# Reading an antibody interface on a Clostridioides difficile peptidoglycan-binding protein

A glutamate sits just beyond a run of aspartates in a loop of our target, a peptidoglycan-binding domain-containing protein from Clostridioides difficile. An antibody Fv faces that loop. Nothing here has been made or assayed: structures and binding effects alike are computed.

Target: IIRYKKGYVFEVTGPKSYTLNVSNTVVGYNRVESGNPVHLVQLLCRTLDGSSIDDDSEFGPATYNAVKSLQGRLGLTRDGIVGRSHLASCRRALLEKRLSH

Starting Fv: VH: QVQLVQSGGEVKKPGASVKVSCKASGYSFDNNTISWVRQAPGQGLEWMGWIAPNSGKTKYAQKVQGRVSMTIDTHTSTANMELRSLRSDDTAVYYCAKPPYVLLPSGQLLYKDVWGQGTTVTVSS VL: DVVMTQSPLSLPVTLGQPASISCRSSQSLLDGAGINWLSWFQQRPGQSPRRLIYKGSKLVSGVPDRFSGSGSGTDFTLKISRVEAEDVGVYYCMQDYTRAYTFGGGTKVEIK

A model of the two together, with the target as the first chain:
């Protein structure tokens, strides 16, 4: 489960829980391509767009396509790059689903 | 320094099970996948599957589907692979490996492939 | 599964001469962002494998620049510009375009 906390801080609850501040993180090809930031992005795609991708913390073709799909849903440029504007739209969508705290 | 250290070699009879462990150290244990690859004597590399530490999600190669289980113990930073109903053609060296990204304490991403030393499993009647 | 076919199976080489290894996949490994999801691995005798090349042509940190990868889509090549004694071993291509990874059959490089 993913929840918005404040600013660019997101909380992930699962088999291992963590909190991330992604205010200065860019996920995508030739940016951050693995680890918890990618896992967060995969969970956003699953939560906000109903994606069926594996949340395996690896940014590859499936995650790239899922990000572009979510970007389309959010009215963003479909470039597969998750930066501050993408994350800001995600936090608004999480608030609308009451996935915050 | 990033390391993957595997459990010692094992000799098993057909029909038994084997569990190979892979302990990670020297990096932030985050949500990186751990892959398992085996190599029969004189043969090539064969991917067996991967497991994602945070979600526990797995994907297995079709050839071992139904006989393999991969798990993670986050307290010990240890990945485990269990292969059941062993056959003689399961005789191989089993490797664990992690994706090439390494996050240094500085925050820099370093593209470096990390493999365990290998664990020899011999299945003989 | 994606089938990866390497050639040649055995490659005897002379020290200091170039070497070239081919890999063909049963489907394109090129994604919509222009990334080729192909890696090359080296396995020296008695050692664990190590990745040399990722994303078709990018060199892994610490790998000598005499190694290079080229190709796109279904056809890929690993080149060693000048073979050294430490380059003896078996070389594998691997696709990670799908999350069900597959390796090529290997190419044994040996000094003649």
């Amino acid at each position: 489960i993913i929840r918005y906390k404040k600013g660019y801080v997101f909380e992930v609850t699962g088999p291992k829980s963590y909190t991330l501040n992604v205010s200065n993180t860019v996920v995508g090809y030739n940016r951050v391509e693995s680890g918890n930031p990618v896992h967060l992005v995969q969970l956003l795609c699953r939560t906000l767009d109903g994606s069926s991708i594996d949340d395996d913390s690896e940014f590859g073709p499936a995650t790239y396509n899922a990000v572009k799909s979510l970007q389309g849903r959010l009215g963003l440029t479909r470039d597969g790059i998750v930066g501050r504007s993408h994350l800001a739209s995600c936090r608004r969508a999480l608030l609308e689903k009451r996935l915050s705290h | 320094q990033v390391q993957l250290v595997q459990s010692g070699g094992e000799v098993k009879k057909p029909g038994a099970s084997v569990k190979v462990s892979c302990k990670a150290s020297g990096y932030s244990f985050d949500n990186n996948t751990i892959s398992w690859v085996r190599q029969a004597p004189g043969q090539g590399l064969e991917w067996m599957g991967w497991i994602a530490p945070n979600s526990g999600k797995t994907k297995y190669a079709q050839k071992v589907q139904g006989r393999v289980s991969m798990t993670i113990d986050t307290h010990t930073s240890t990945a485990n692979m269990e292969l059941r109903s062993l056959r003689s053609d399961d005789t191989a060296v089993y490797y664990c490996a992690k994706p090439p990204y390494v996050l240094l304490p500085s925050g820099q991403l370093l593209y470096k492939d990390v493999w365990g030393q290998g664990t020899t499993v011999t299945v003989s009647s | 599964d994606v089938v990866m076919t390497q050639s040649p199976l055995s490659l005897p080489v002379t020290l200091g001469q170039p070497a070239s290894i081919s890999c063909r996949s049963s489907q394109s490994l090129l994604d919509g962002a222009g990334i080729n999801w192909l890696s090359w691995f080296q396995q020296r005798p008695g050692q664990s494998p190590r990745r040399l090349i990722y994303k078709g042509s990018k060199l892994v940190s610490g790998v000598p620049d005499r190694f290079s990868g080229s190709g796109s889509g279904t056809d890929f090549t690993l080149k060693i510009s000048r073979v050294e004694a430490e380059d003896v071993g078996v070389y594998y291509c691997m696709q990670d375009y799908t999350r069900a990874y597959t390796f090529g059959g290997g190419t044994k490089v040996e000094i003649k």

H: and L: mark heavy and light chain residues, numbered sequentially along each chain; unprefixed residues are the target's. Each mutant is built on, and compared with, the best design so far, the incumbent.

## Serine at H:30, histidine at H:33

Q: Is predicted binding impaired by serine in place of H:Asp30 and histidine in place of H:Thr33?

A: Yes, severely. In CDR-H1, the aspartate only grazes Asn36, while the threonine lies against Asp56 and hydrogen-bonds to Glu58. The mutant cannot be placed reliably, so its contacts offer no explanation.

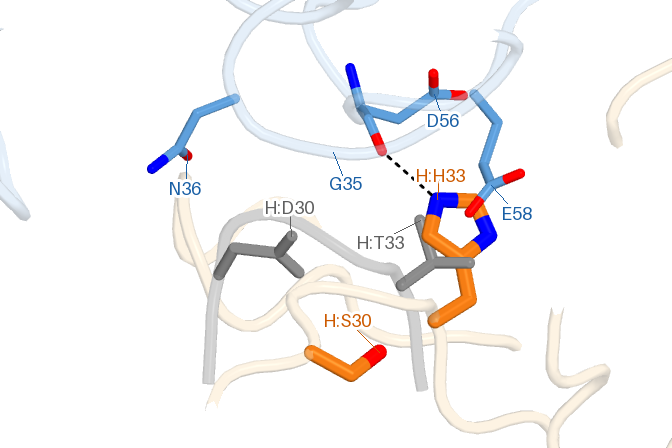
H:Ser30 and H:His33 near target Asn36, Asp56 and Glu58, with old side chains gray, new ones orange and target residues blue. Throughout, dashed lines are the polar contacts of just the one model drawn; only those that persist from model to model count as bonds in the text.

## Serine at H:30

Q: Does serine in place of H:Asp30 alone make a better predicted binder?

A: No, it's much the same. Serine hydrogen-bonds to Lys16 without evident benefit. That points to the histidine, perhaps an awkward fit, as the previous mutant's trouble.

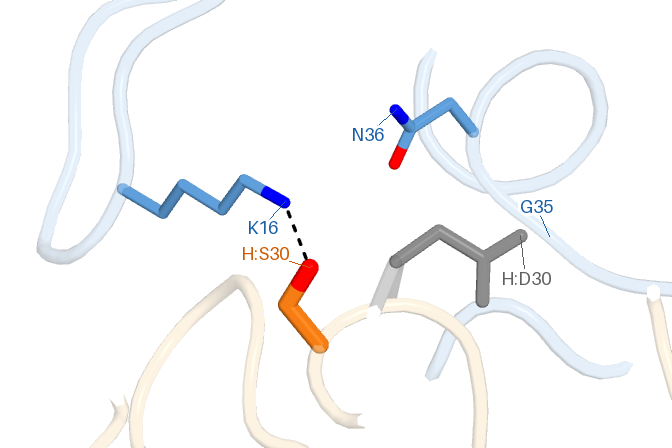
H:Ser30 with target Lys16, Gly35 and Asn36.

## Histidine at H:32, serine at H:101, glycine at L:33, lysine at L:99

Q: Could you tell me whether predicted affinity improves with histidine in place of H:Asn32, serine in place of H:Tyr101, glycine in place of L:Ala33 and lysine in place of L:Arg99?

A: No, it holds steady. Histidine gains a hydrogen bond to Ser34, while serine and glycine give up packing at Glu33 and Ser34, and at Tyr29 and Tyr64. Lysine keeps the Asp56 salt bridge. Gains and losses may cancel.

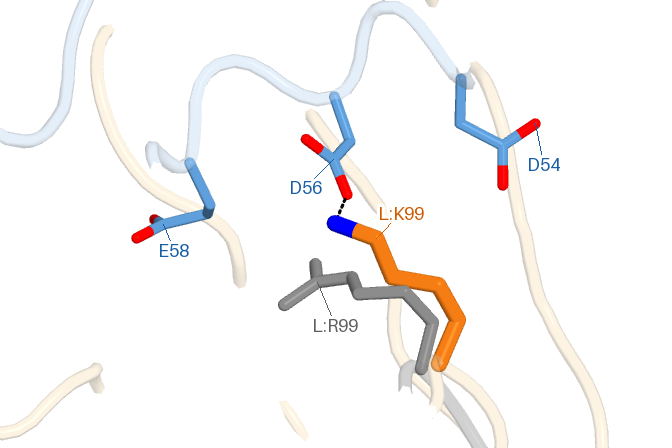
L:Lys99 with target Asp54, Asp56 and Glu58.

## Glutamine at H:54

Q: Is modelled binding impaired by glutamine in place of H:Asn54?

A: No, it's preserved. The longer CDR-H2 amide keeps the Asn36 hydrogen bond and reaches Tyr18 and His39, but H:Trp50 slips off Asp54. Extra contacts need not mean improvement.

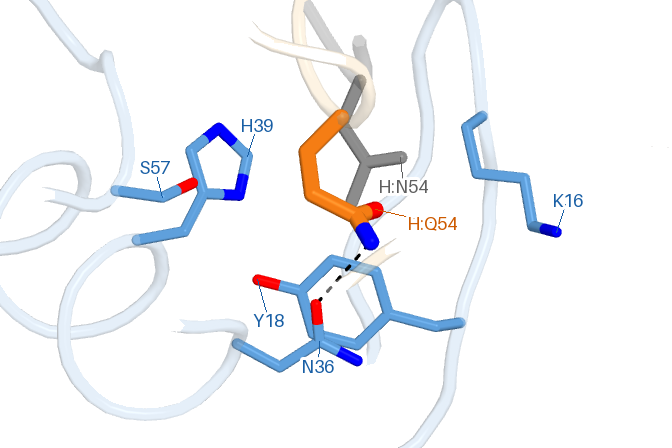
H:Gln54 with target Lys16, Tyr18, Asn36 and His39.

## Arginine at H:99

Q: Does arginine in place of H:Pro99 make a better predicted binder?

A: Yes, and it becomes the incumbent. Proline in CDR-H3 merely rests against Glu58. Arginine keeps that contact and adds a salt bridge, the likely source of the gain.

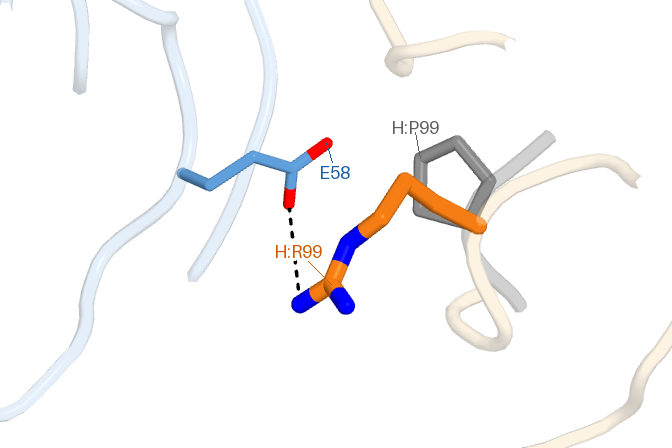
H:Arg99 with target Glu58.

## Glutamate at H:57, tryptophan at H:99, leucine at L:36, lysine at L:99

Q: Would you say predicted affinity improves with glutamate in place of H:Lys57, tryptophan in place of H:Arg99, leucine in place of L:Asn36 and lysine in place of L:Arg99?

A: No, it drops sharply, and no trustworthy pose emerges. The heavy chain mutations remove cations paired with Asp54 and Glu58, and one points an acid toward acids. They are plausible suspects, though neither is isolated. L:Asn36 has no stable contact to lose.

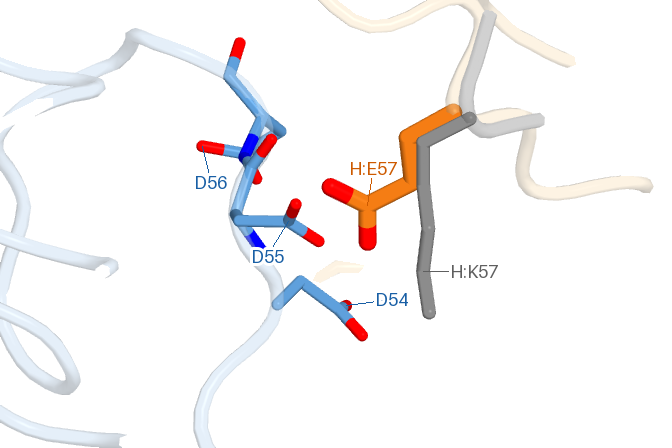
H:Glu57, laid onto the earlier pose, with target Asp54, Asp55 and Asp56.

## Tyrosine at L:35

Q: Is computed binding impaired by tyrosine in place of L:Ile35?

A: No, it's preserved. Either CDR-L1 side chain lies against Tyr29, and tyrosine's added hydrogen bond to Asn30 brings no clear advantage.

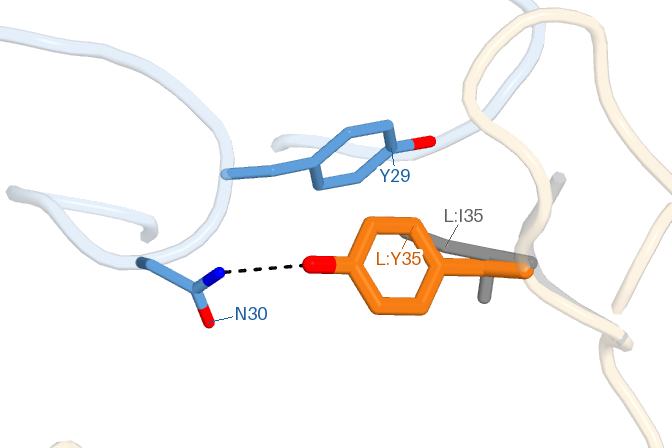
L:Tyr35 with target Tyr29 and Asn30.

## Lysine at H:33, arginine at H:57

Q: Do lysine in place of H:Thr33 and arginine in place of H:Lys57 make a better predicted binder?

A: Yes, and both are kept. Where threonine hydrogen-bonds to Glu58, lysine forms salt bridges with both Asp56 and Glu58. Arginine shifts the H:57 salt bridge from Asp54 to Asp55, despite nearby Arg46, and H:Lys59 picks up Asp54. Fuller pairing of the acidic loop probably explains the gain, which belongs to the pair.

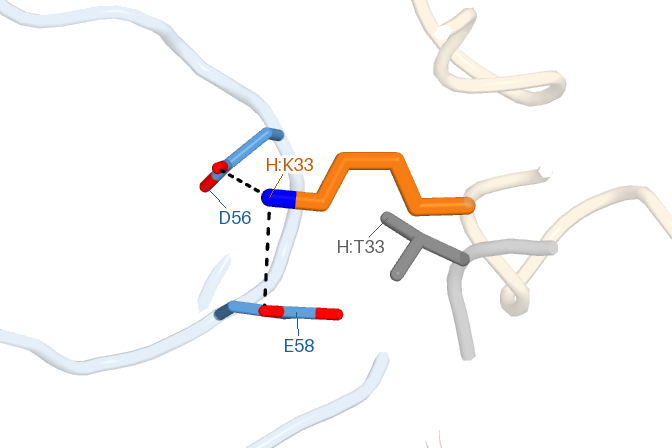
H:Lys33 with target Asp56 and Glu58.

## Glutamate at H:31, asparagine at H:101, arginine at H:103, tyrosine at H:109

Q: Can you tell me whether predicted affinity improves with glutamate in place of H:Asn31, asparagine in place of H:Tyr101, arginine in place of H:Leu103 and tyrosine in place of H:Leu109?

A: Yes, and all four pass into the incumbent. Glutamate turns a glancing touch into packing on Gly35 and Asn36, with a hydrogen bond to the latter's backbone. H:101 adds a backbone hydrogen bond at Ser34, H:Tyr109 newly reaches Val32, and H:Arg103 makes no lasting contact. A closer fit along this second loop may be responsible, but we cannot divide the credit.

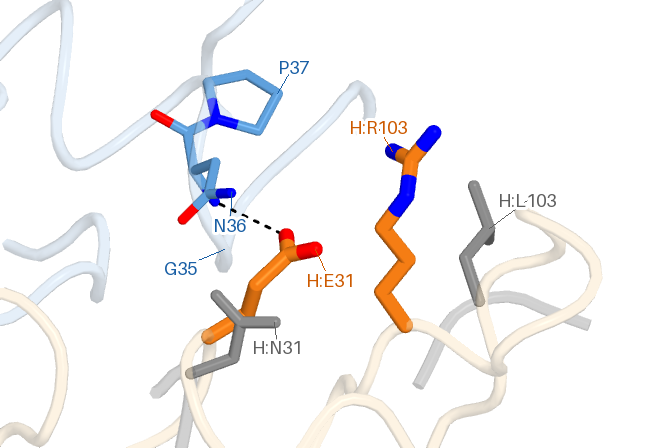
H:Glu31 and H:Arg103, with target Gly35, Asn36 and Pro37.

## Histidine at H:55, tyrosine at H:56, threonine at L:31, leucine at L:99

Q: Is predicted binding impaired by histidine in place of H:Ser55, tyrosine in place of H:Gly56, threonine in place of L:Asp31 and leucine in place of L:Arg99?

A: Yes, badly. Leucine forfeits the Asp56 salt bridge, and threonine the Tyr29 hydrogen bond. Histidine leaves His39 for Pro15, tyrosine only skims Pro15 and Lys16, and H:Lys59 loses Asp54. The lost polar partners probably contribute together.

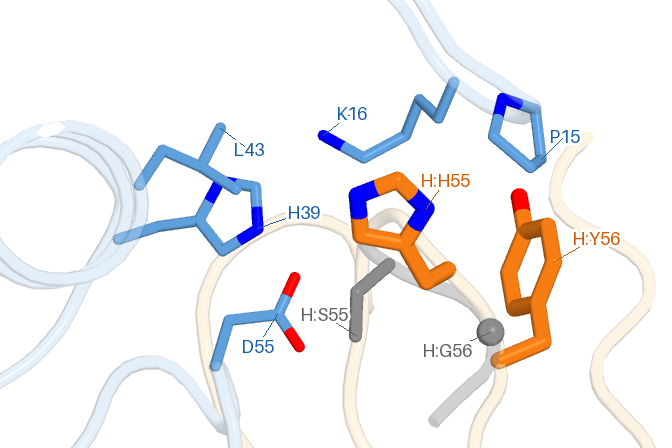
H:His55 and H:Tyr56 with target Pro15, Lys16, His39 and Asp55.

## Phenylalanine at H:101

Q: Does phenylalanine in place of H:Asn101 make a better predicted binder?

A: No, it's about the same. The ring still meets Ser34, so the vanished hydrogen bond seems dispensable.

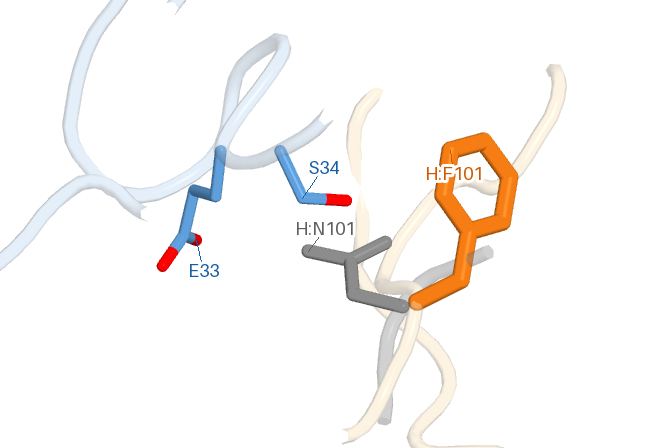
H:Phe101 with target Glu33 and Ser34.

## Glycine at H:102

Q: Might glycine in place of H:Val102 improve predicted affinity?

A: No, it stays level. Valine has no steady contact, and glycine only brushes Glu33 and Ser34. H:Arg103 gains backbone hydrogen bonding with Glu33 and H:Pro105 replaces H:Tyr109 against Val32, apparently an even exchange.

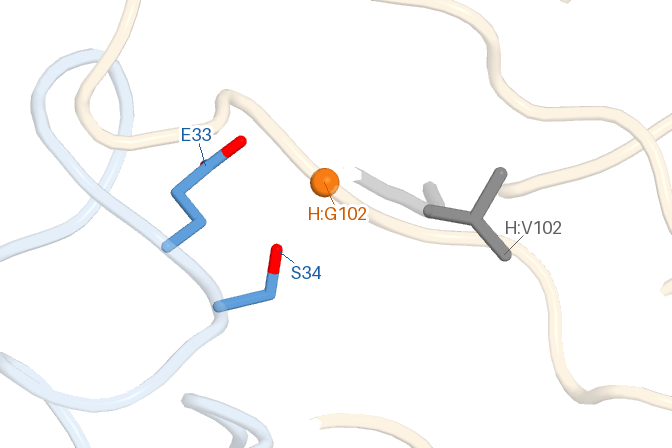
H:Gly102 with target Glu33 and Ser34, the old binder laid onto the new pose.

## Lysine at H:55

Q: Is modelled binding impaired by lysine in place of H:Ser55?

A: Yes, impaired. Serine nestles against His39 and hydrogen-bonds to the Asp55 backbone. Lysine does neither, merely grazing Pro15, and neighbouring H:Asn54 loses its Lys16 backbone bond and Tyr18 contact. Small size seems to matter here more than positive charge.

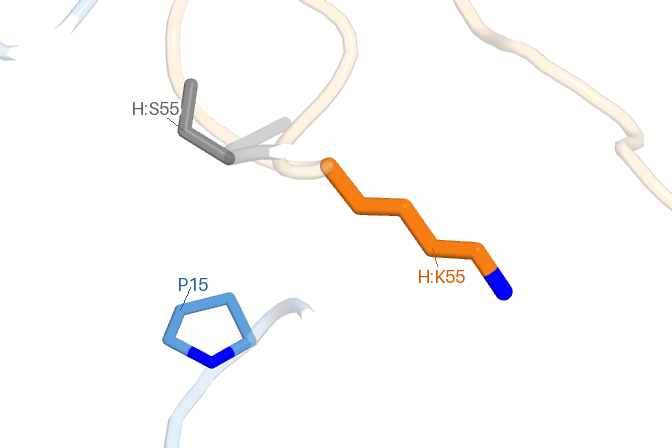
H:Lys55 with target Pro15, the old binder laid onto the new pose.

## Arginine at H:50

Q: Does arginine in place of H:Trp50 make a better predicted binder?

A: No, a worse one. Tryptophan's broad ring covers Asp54 and Asp56. Arginine bridges to Asp54, but H:Lys59 loses that same partner. Packing seems to be surrendered for a charge pair the binder already has.

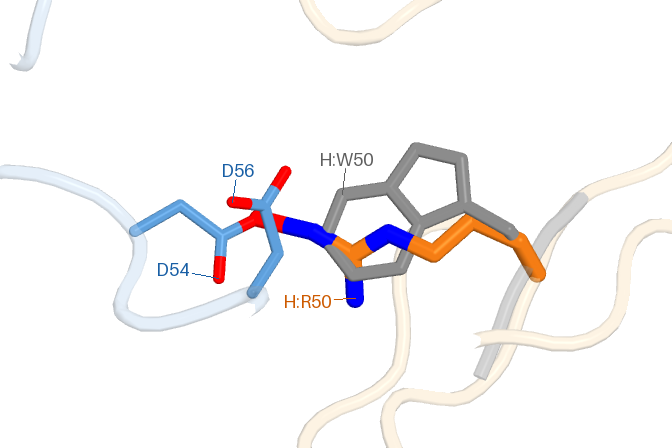
H:Arg50 with target Asp54 and Asp56.

## Tryptophan at H:55, lysine at H:99, glutamine at L:32, glutamate at L:97

Q: Would you tell me whether predicted affinity improves with tryptophan in place of H:Ser55, lysine in place of H:Arg99, glutamine in place of L:Gly32 and glutamate in place of L:Tyr97?

A: No, it falls steeply. Tryptophan spreads over Val12, Pro15, His39 and Leu43, but serine's Asp55 bond disappears, as do the H:Arg57 and H:Lys59 contacts with Asp54. Glutamate largely abandons Pro61. Lysine keeps the Glu58 salt bridge, and glutamine hydrogen-bonds to Lys68. Bulk at H:55 is again a suspect, though not the only one.

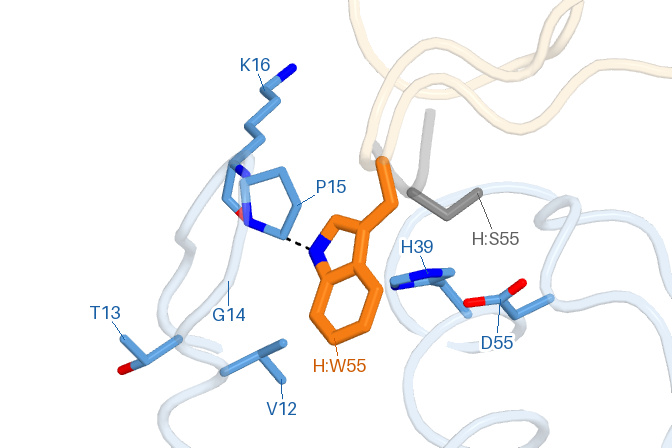
H:Trp55 with target Val12, Pro15, Lys16, His39 and Asp55.

## What this target wants

The best design, predicted to bind far better than the start and with a confidently modelled interface, carries H:Glu31, H:Lys33, H:Arg57, H:Arg99, H:Asn101, H:Arg103 and H:Tyr109, with its light chain unchanged.

Final Fv: VH: QVQLVQSGGEVKKPGASVKVSCKASGYSFDENKISWVRQAPGQGLEWMGWIAPNSGRTKYAQKVQGRVSMTIDTHTSTANMELRSLRSDDTAVYYCAKRPNVRLPSGQYLYKDVWGQGTTVTVSS VL: DVVMTQSPLSLPVTLGQPASISCRSSQSLLDGAGINWLSWFQQRPGQSPRRLIYKGSKLVSGVPDRFSGSGSGTDFTLKISRVEAEDVGVYYCMQDYTRAYTFGGGTKVEIK

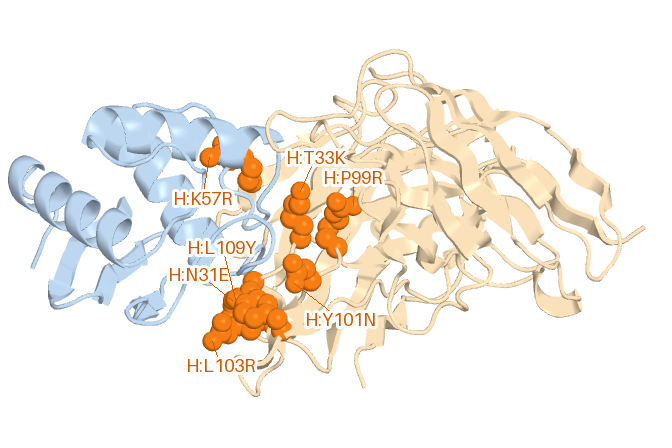
The final complex, target pale blue and binder pale orange, with side chains that differ from the start as orange spheres.

The predictions favor long, positive side chains around the acidic loop: H:Arg99 at Glu58, H:Lys33 at Asp56 and Glu58, H:Arg57 at Asp55, H:Lys59 at Asp54 and L:Arg99 at Asp56. Among them, they favor an aromatic H:Trp50 and a small, polar H:Ser55.

At the flanks, the favored design sets H:Glu31 against Asn36 and H:Tyr109 against Val32, and keeps L:Asp31, L:Trp37 and L:Tyr97 around Tyr29 and Pro61. H:30, H:54, H:101, H:102 and L:35 tolerate the alternatives tried.

The predictions argue against enlarging H:55 and, less directly, against histidine at H:33 or stripping away the loop's positive partners. Nor is every added cation welcome: charge appears to help where it pairs an acid without displacing a good contact.